# Fitting a minibinder to a bacterial deaminase-reductase domain

The site on this target, a bacterial bifunctional deaminase-reductase C-terminal domain-containing protein, posed a problem of mixed chemistry. Aromatic and aliphatic side chains lay among charged ones, so a binder had to cover greasy surface without stranding polar groups away from water.

Target sequence: MAKLINIDIVSLDGRVNDENGKFGWAEPIEEVHRFMNDLDREIGTHLYGRRLYEVMSFWETAHEDPAAPDYVLDYSEIWRSSDKIVYSSTLTEPRTARTRIEPTFDPEAVRALKESSTRDLAIGGATLAGEAYRAGLIDEVGLLICPVIVGGGTRALQGGVRRDLTLIDQRTFSKGTIFARYRVDG

Starting binder, 70 residues: MDEREEREERREERERIREEIRDLYRKLFGFPNIFFGDDDDDDDEDSKGYKLFKELKRELKRLRKELKKL

Co-folded model of the target and the binder:
């Protein structure tokens, strides 16, 4: 059974943005970007909401830019090679290859997808991930923790569930970002 | 100014523009964070974060066009 994995870039106080919508503190240095490429290289299918999908669709054509750095070209290839499922009632047609639209997030359909998949799945978006946490579908959680306290903004982990965790991977980066990855127990 | 100096100035300007492009790619790679908590099924695309994302894409396009001219 494939794993469903949720990995976010967050502030030390667990936010994905600040109260003013600023996110520049989350901008990865090259070392972190390459590490995130390696994480995503293992993912066969991405589960997105509409807005996250629309932003990520930038990567469909980033490889066509002759000025793009090598790690950008690498990520574009990784992303283009994966399957995408977009959960939206307002988006009627996919805008990128290997993409399908589902009108609703159905936990039983996601469980069946995990059972039939040979490669792991990634889920992004705090709202969509929150639904998956509540349904007990998330197998691993990872955080790239930036060295900043933002004091507001959107929580990466919505709350309303309790899960015990086991640390399975960690590392540090030169500018103070810490990666921690956990298996979700039970 | 001789032809050797003009080529060097163009080479330096190309590299300056490439550095700006690298900076924009770093910003664009980190940008999805502002949408992680948004209602992903929202019809309204006028959010401040989404407008900023579109501005960064336009600036990238502008810089690529400038680079092509050199």

Structures and binding changes alike came from computation, and none was measured at the bench. The binder met the target with two helices and the loop between them. Each variant was made by swapping residues in the template, meaning the best design up to that point.

## F29I/F31L/D44M

In the binder's first helix, Phe29 nestled among target Pro28, His33, Met36, Trp59 and Tyr75, and Phe31 leaned on target Phe23. The backbone of loop residue Asp44 hydrogen-bonded to target Arg51. The binder bearing these swaps was predicted to underperform the template. It could not be placed reliably, and although losing the aromatic rings was a plausible cause, no swap was isolated.

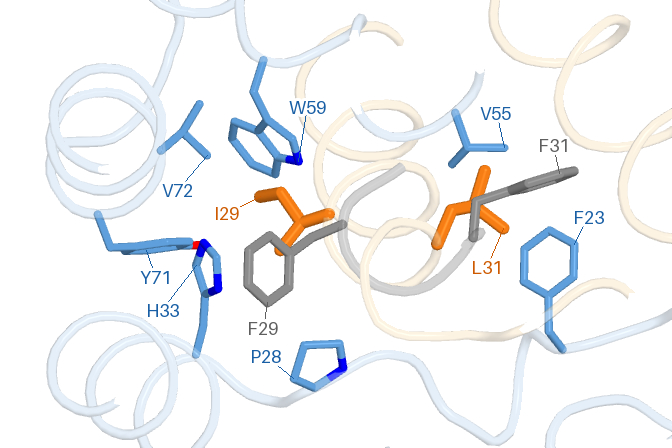
F29I/F31L near target Phe23, His33 and Trp59, with old side chains gray, new ones orange and target residues blue. In every panel, a dashed line is a polar contact in that particular model; a bond that most other predictions lack is treated as absent in the text.

## F29Q/I34T/L60H

Besides Phe29, this variant changed binder Ile34, which touched target Phe23 and Asn17, and second-helix Leu60, which rested on target Phe58. Adding these swaps was expected to weaken binding. No dependable pose emerged, perhaps because polar groups now stood where hydrophobic contacts had been.

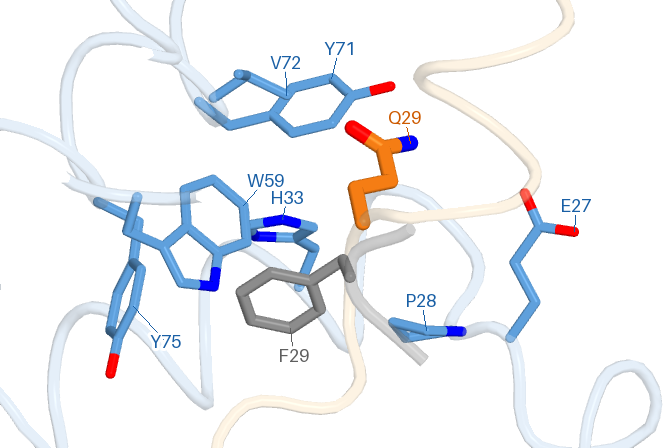
F29Q among target Pro28, His33, Trp59 and Tyr75.

## K27E/L28I/L52M

Binder Lys27 lay against target Glu27, Leu28 against target Phe58, and second-helix Leu52 against target Phe23. Relative to the template, this variant was predicted to bind far worse. Its position was uncertain, but repulsion between the new glutamate and target Glu27 was a reasonable suspect.

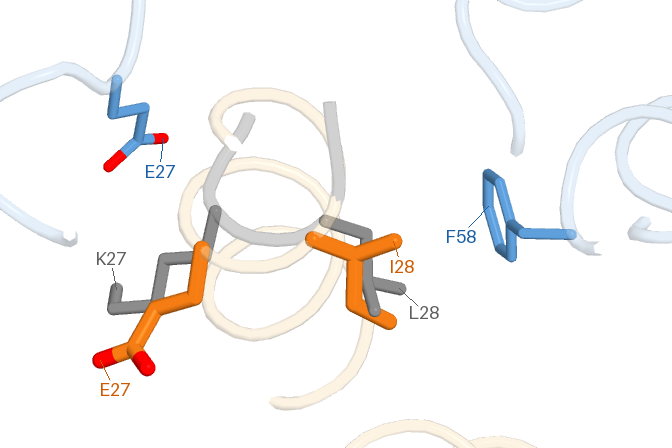
K27E/L28I beside target Glu27 and Phe58.

## F31Y/D38Q/S47A

Binder Phe31 touched target Phe23. In the binder's loop, Asp38 grazed target Arg51 and Thr127, while Ser47 had no consistent partner. Under these swaps, computed affinity fell. The added tyrosine hydroxyl may have been awkward to bury, but without a trustworthy pose the cause stayed open.

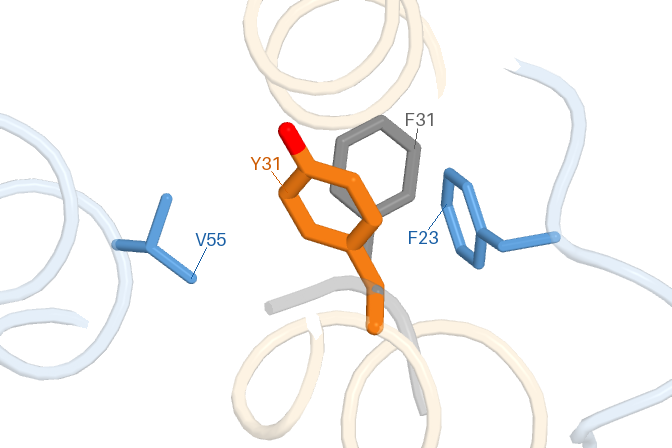
F31Y beside target Phe23 and Val55.

## Y25F/F31R/D41F

First-helix Tyr25 lay among target Phe58, Ala68, Pro69 and Val72 and hydrogen-bonded to target Asp65. Binder Phe31 met target Phe23, and loop Asp41 hydrogen-bonded to target Ser88 and Ser89. The binder carrying these swaps fell far short of the template in modelled binding, with no clear pose. Phenylalanine could not supply the side-chain hydrogen bonds, and arginine brought charge to an aromatic contact, so any of the swaps could have contributed.

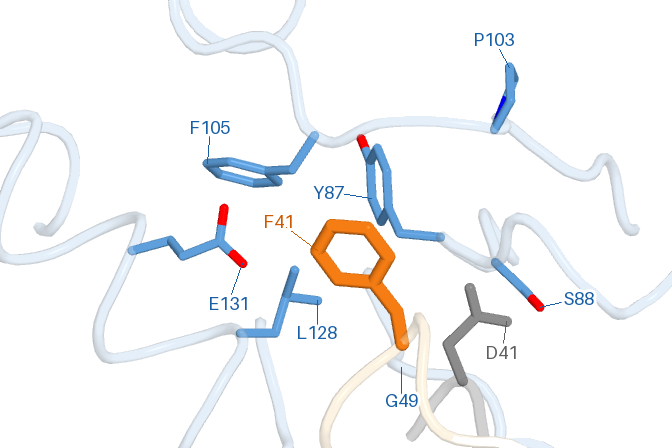
D41F near target Gly49, Tyr87, Ser88 and Phe105.

## R26L

Arg26, in the binder's first helix, formed a salt bridge with target Glu27. The binder bearing R26L was predicted to outperform the template, and replaced it. Leu26 still touched target Glu27 and also reached His33 and Tyr71, while binder Asp41 gained contact with target Thr90. Covering those rings was probably worth more than the salt bridge, since ion pairs must compete with water.

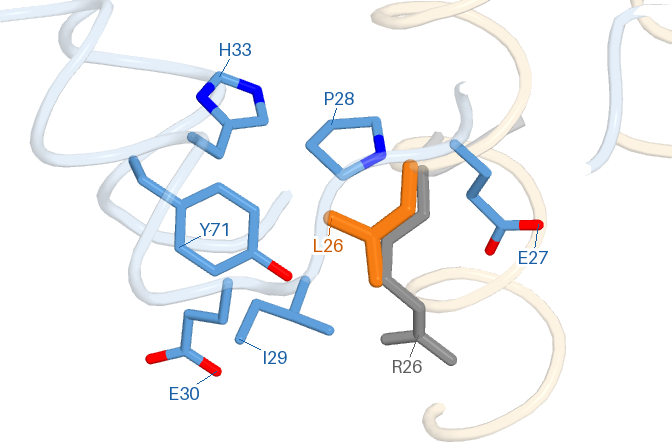
R26L among target Glu27, His33 and Tyr71.

## L28I/P32S/I34L

Along the binder's first helix, Leu28 touched target Phe58, and Pro32 sat on target Leu52, Val55 and Met56. Binder Ile34 touched target Phe23 and made a backbone hydrogen bond to target Asn17. Adding these swaps was expected to tighten binding, and all were carried forward.

Ile28 stayed on target Phe58, Ser32 hydrogen-bonded to target Trp59, and Leu34 spread across target Val16, Phe23, Trp25 and Ala26. The new bond and broader packing may together have outweighed the loop's lost contacts with target Arg51, including a salt bridge from binder Asp42.

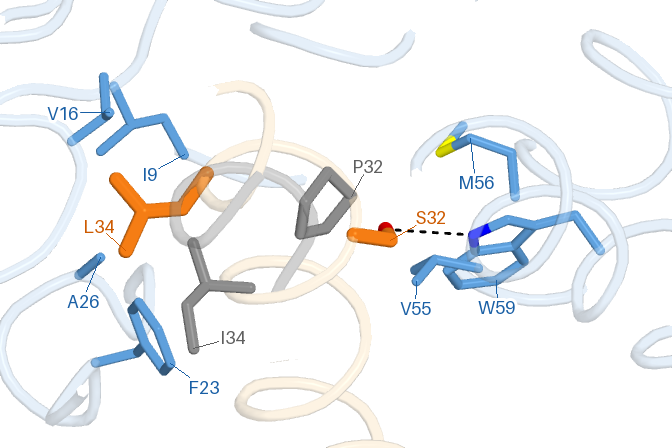
P32S/I34L near target Val16, Phe23 and Trp59, with the old binder laid onto the new pose.

## D39P/L52Y/R64Q

Loop Asp39 touched target Gly125. In the binder's second helix, Leu52 met target Phe23 and Arg64 formed a salt bridge with target Asp65. Relative to the template, this variant was predicted to bind better, and it became the new template.

Pro39 rested on target Thr127, Tyr52 remained against target Phe23, and Gln64 hydrogen-bonded to target Asp65. Binder Asn33 and Lys48 also gained hydrogen bonds to the target backbone at Ile9 and Glu19, respectively. Proline may have steadied the loop, though its share of the gain could not be separated.

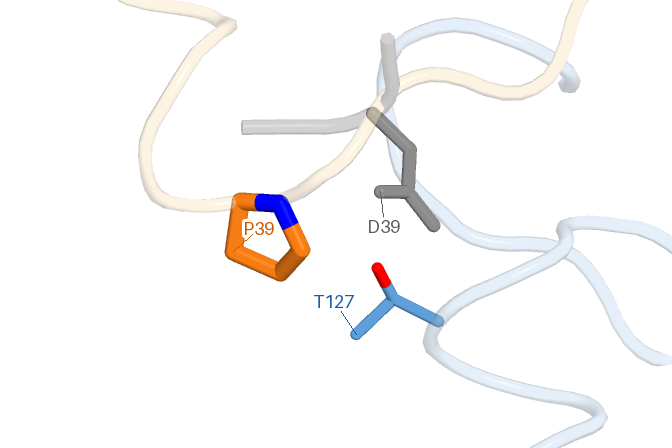
D39P beside target Thr127, with the old binder laid onto the new pose.

## Y25R

Binder Tyr25 combined a hydrogen bond to target Asp65 with packing on target Phe58, Ala68, Pro69 and Val72. Under Y25R, predicted affinity dropped sharply, and no reliable pose remained. Although arginine could in principle pair with Asp65, its flexible, charged side chain was probably a poor substitute for a ring on this largely nonpolar patch.

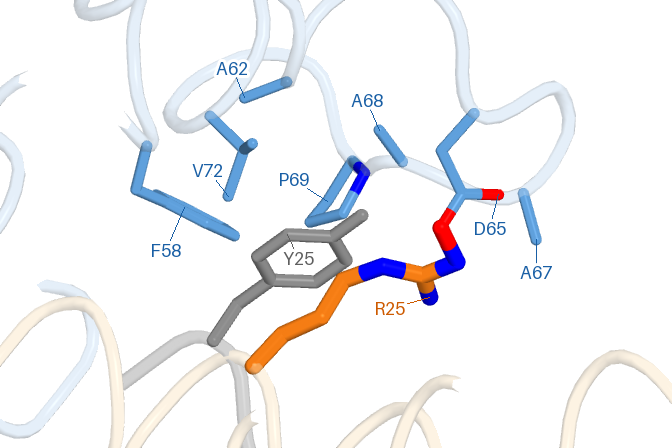
Y25R among target Phe58, Asp65, Pro69 and Val72.

## I21A

First-helix Ile21 touched target Ala67. The binder carrying I21A lagged far behind the template in computed binding. Ala21 made no lasting contact, binder Tyr25 stopped packing against target Asp65, and binder Phe35 moved from target Arg51 and Val55 to Gly125 and Ala126. The isoleucine's bulk may therefore have helped seat the wider interface.

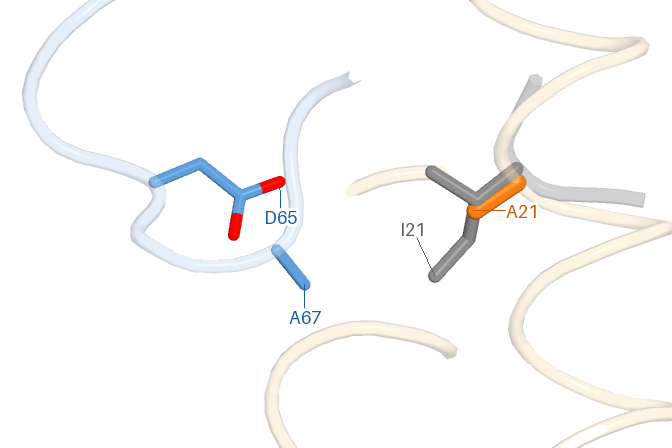
I21A near target Asp65 and Ala67.

## F29S/D38E/F53I

Binder Phe29 filled the pocket around target Trp59, loop Asp38 now touched target Thr127, and second-helix Phe53 lay on target Val55. The binder bearing these swaps was predicted to underperform the template by a wide margin.

Ser29 hydrogen-bonded to target His33 and still touched Trp59, but no longer reached Pro28, Met36 or Tyr75. Glu38 only brushed target Asn17, and Ile53 stayed on target Val55. Binder Ser32 and Asn33 lost their hydrogen bonds. An underfilled pocket would fit every variant at position 29, though each included other swaps.

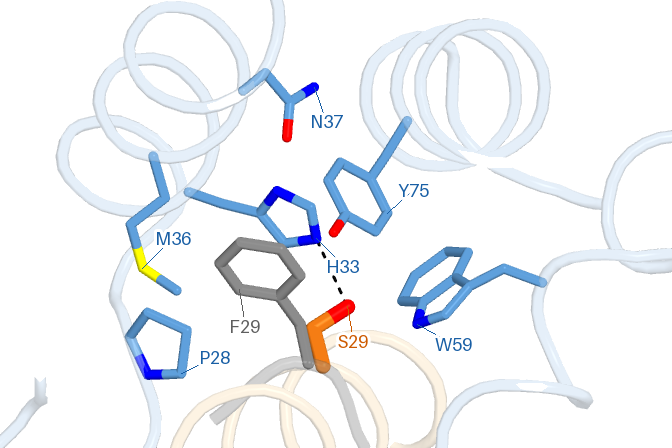
F29S among target His33, Met36, Trp59 and Tyr75.

## E55K

Glu55, in the binder's second helix, had no regular contact with the target. Adding E55K was expected to leave binding about the same, and the template was kept. Lys55 found no partner either, which probably explained why reversing the charge mattered little, despite some shuffling of loop contacts.

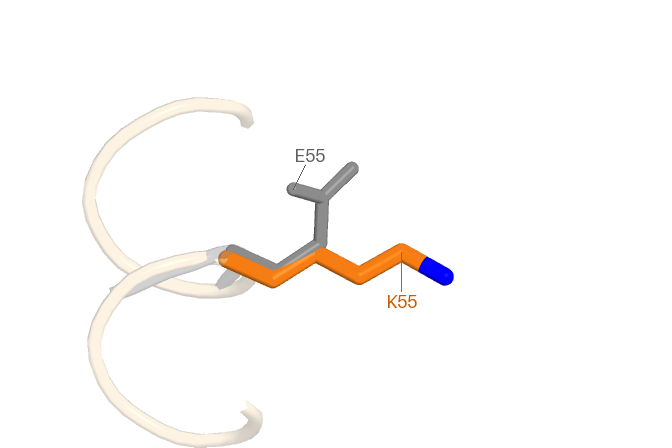
E55K, with no target residue close enough to be drawn.

## I28Y/S32M/L60Q

Binder Ile28 and Leu60, one from each helix, both pressed against target Phe58. Binder Ser32 touched target Met56 and hydrogen-bonded to target Trp59. Relative to the template, this variant was predicted to bind far worse, and its placement was unreliable. The larger tyrosine and methionine may have crowded the interface, and glutamine was probably a poorer partner for Phe58, but their effects could not be told apart.

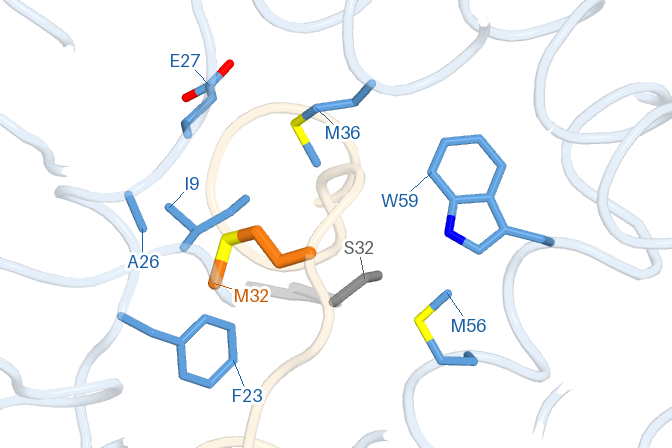
S32M among target Ile9, Met36, Met56 and Trp59.

## G30M/D38M/D42E

First-helix Gly30 only skimmed target Ile9, Ala26 and Pro28. In the binder's loop, Asp38 touched target Thr127 and Asp42 grazed target Arg51. Under these swaps, predicted affinity hardly moved, and they were not carried forward.

Met30 reached target Ile9, Pro28 and Val32, Met38 met target Val16 and Phe23, and Glu42 hydrogen-bonded to target Ser88 and Thr90. Meanwhile binder Leu26 and Lys27 stopped packing against target Glu27. Those losses may have offset the gains, but the contacts did not clearly explain the tie.

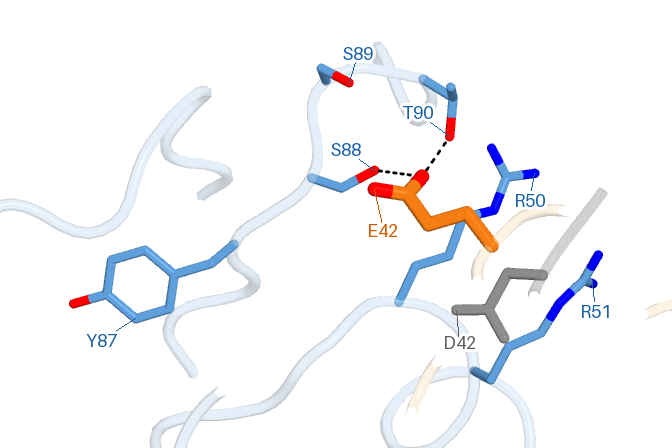
D42E near target Arg50, Arg51, Ser88 and Thr90.

## L26F/F36Q/K48P

Binder Leu26 touched target Glu27, Pro28, His33 and Tyr71, and loop Phe36 lay on target Asp8, Val16, Gly125 and Ala126. Second-helix Lys48 touched target Gly21 and hydrogen-bonded to the backbone of target Glu19. The binder carrying these swaps trailed the template in modelled binding.

Phe26 traded target Pro28 for Glu30, Gln36 made backbone hydrogen bonds with target Gly125 and Ala126, and Pro48 scarcely reached target Asn20. The bonds to target Glu19 and Ile9 disappeared. Losing these and the Phe36 ring may have cost more than the new bonds returned.

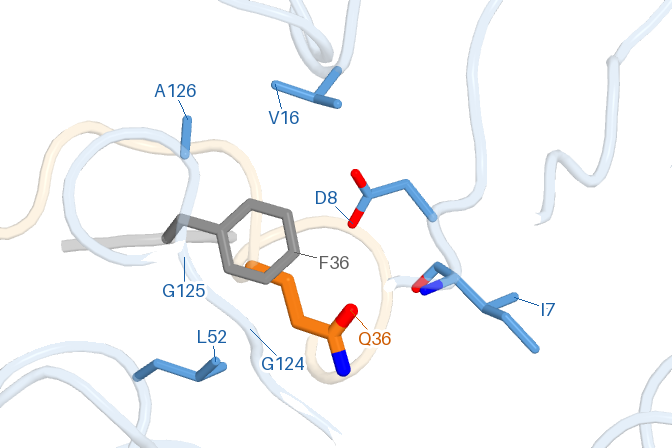
F36Q near target Asp8, Val16, Leu52, Gly125 and Ala126.

## R26L/L28I/P32S/I34L/D39P/L52Y/R64Q

The best design overall carried these swaps. It was predicted to bind far better than the starting binder, and its interface was modelled with confidence.

Final binder: MDEREEREERREERERIREEIRDLYLKIFGFSNLFFGDPDDDDDEDSKGYKYFKELKRELKRLQKELKKL

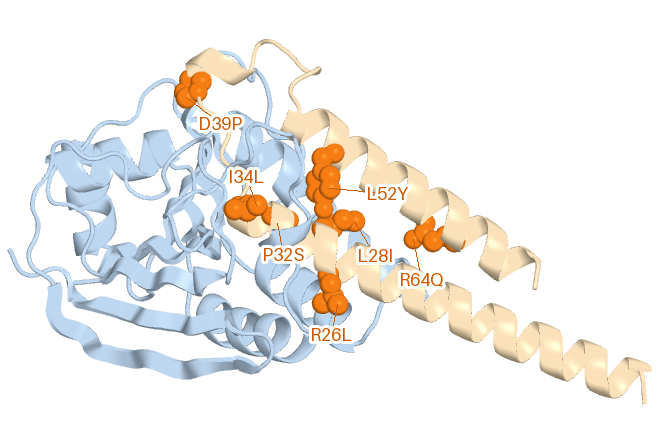
The whole final complex, with the target pale blue, the binder pale orange and the side chains that differ from the start as orange spheres.

The predictions favored an interface built on the binder's first helix. Single swaps supported a bulky aliphatic residue at 21, tyrosine over arginine at 25, and leucine over arginine at 26. Combined swaps pointed less directly to phenylalanine at 29 and 31, aliphatic residues at 28 and 34, and a small hydrogen-bonding side chain at 32 facing target Trp59. Outside that helix, the favored design placed Phe36 on target Val16, Tyr52 on target Phe23, Leu60 on target Phe58 and Gln64 by target Asp65.

The predictions argued against trimming binder Ile21 or replacing the Tyr25 ring with a charge. More tentatively, they disfavored smaller residues at 29, extra bulk at 28 and 32, polar residues at 60, and an acid at 27 facing target Glu27.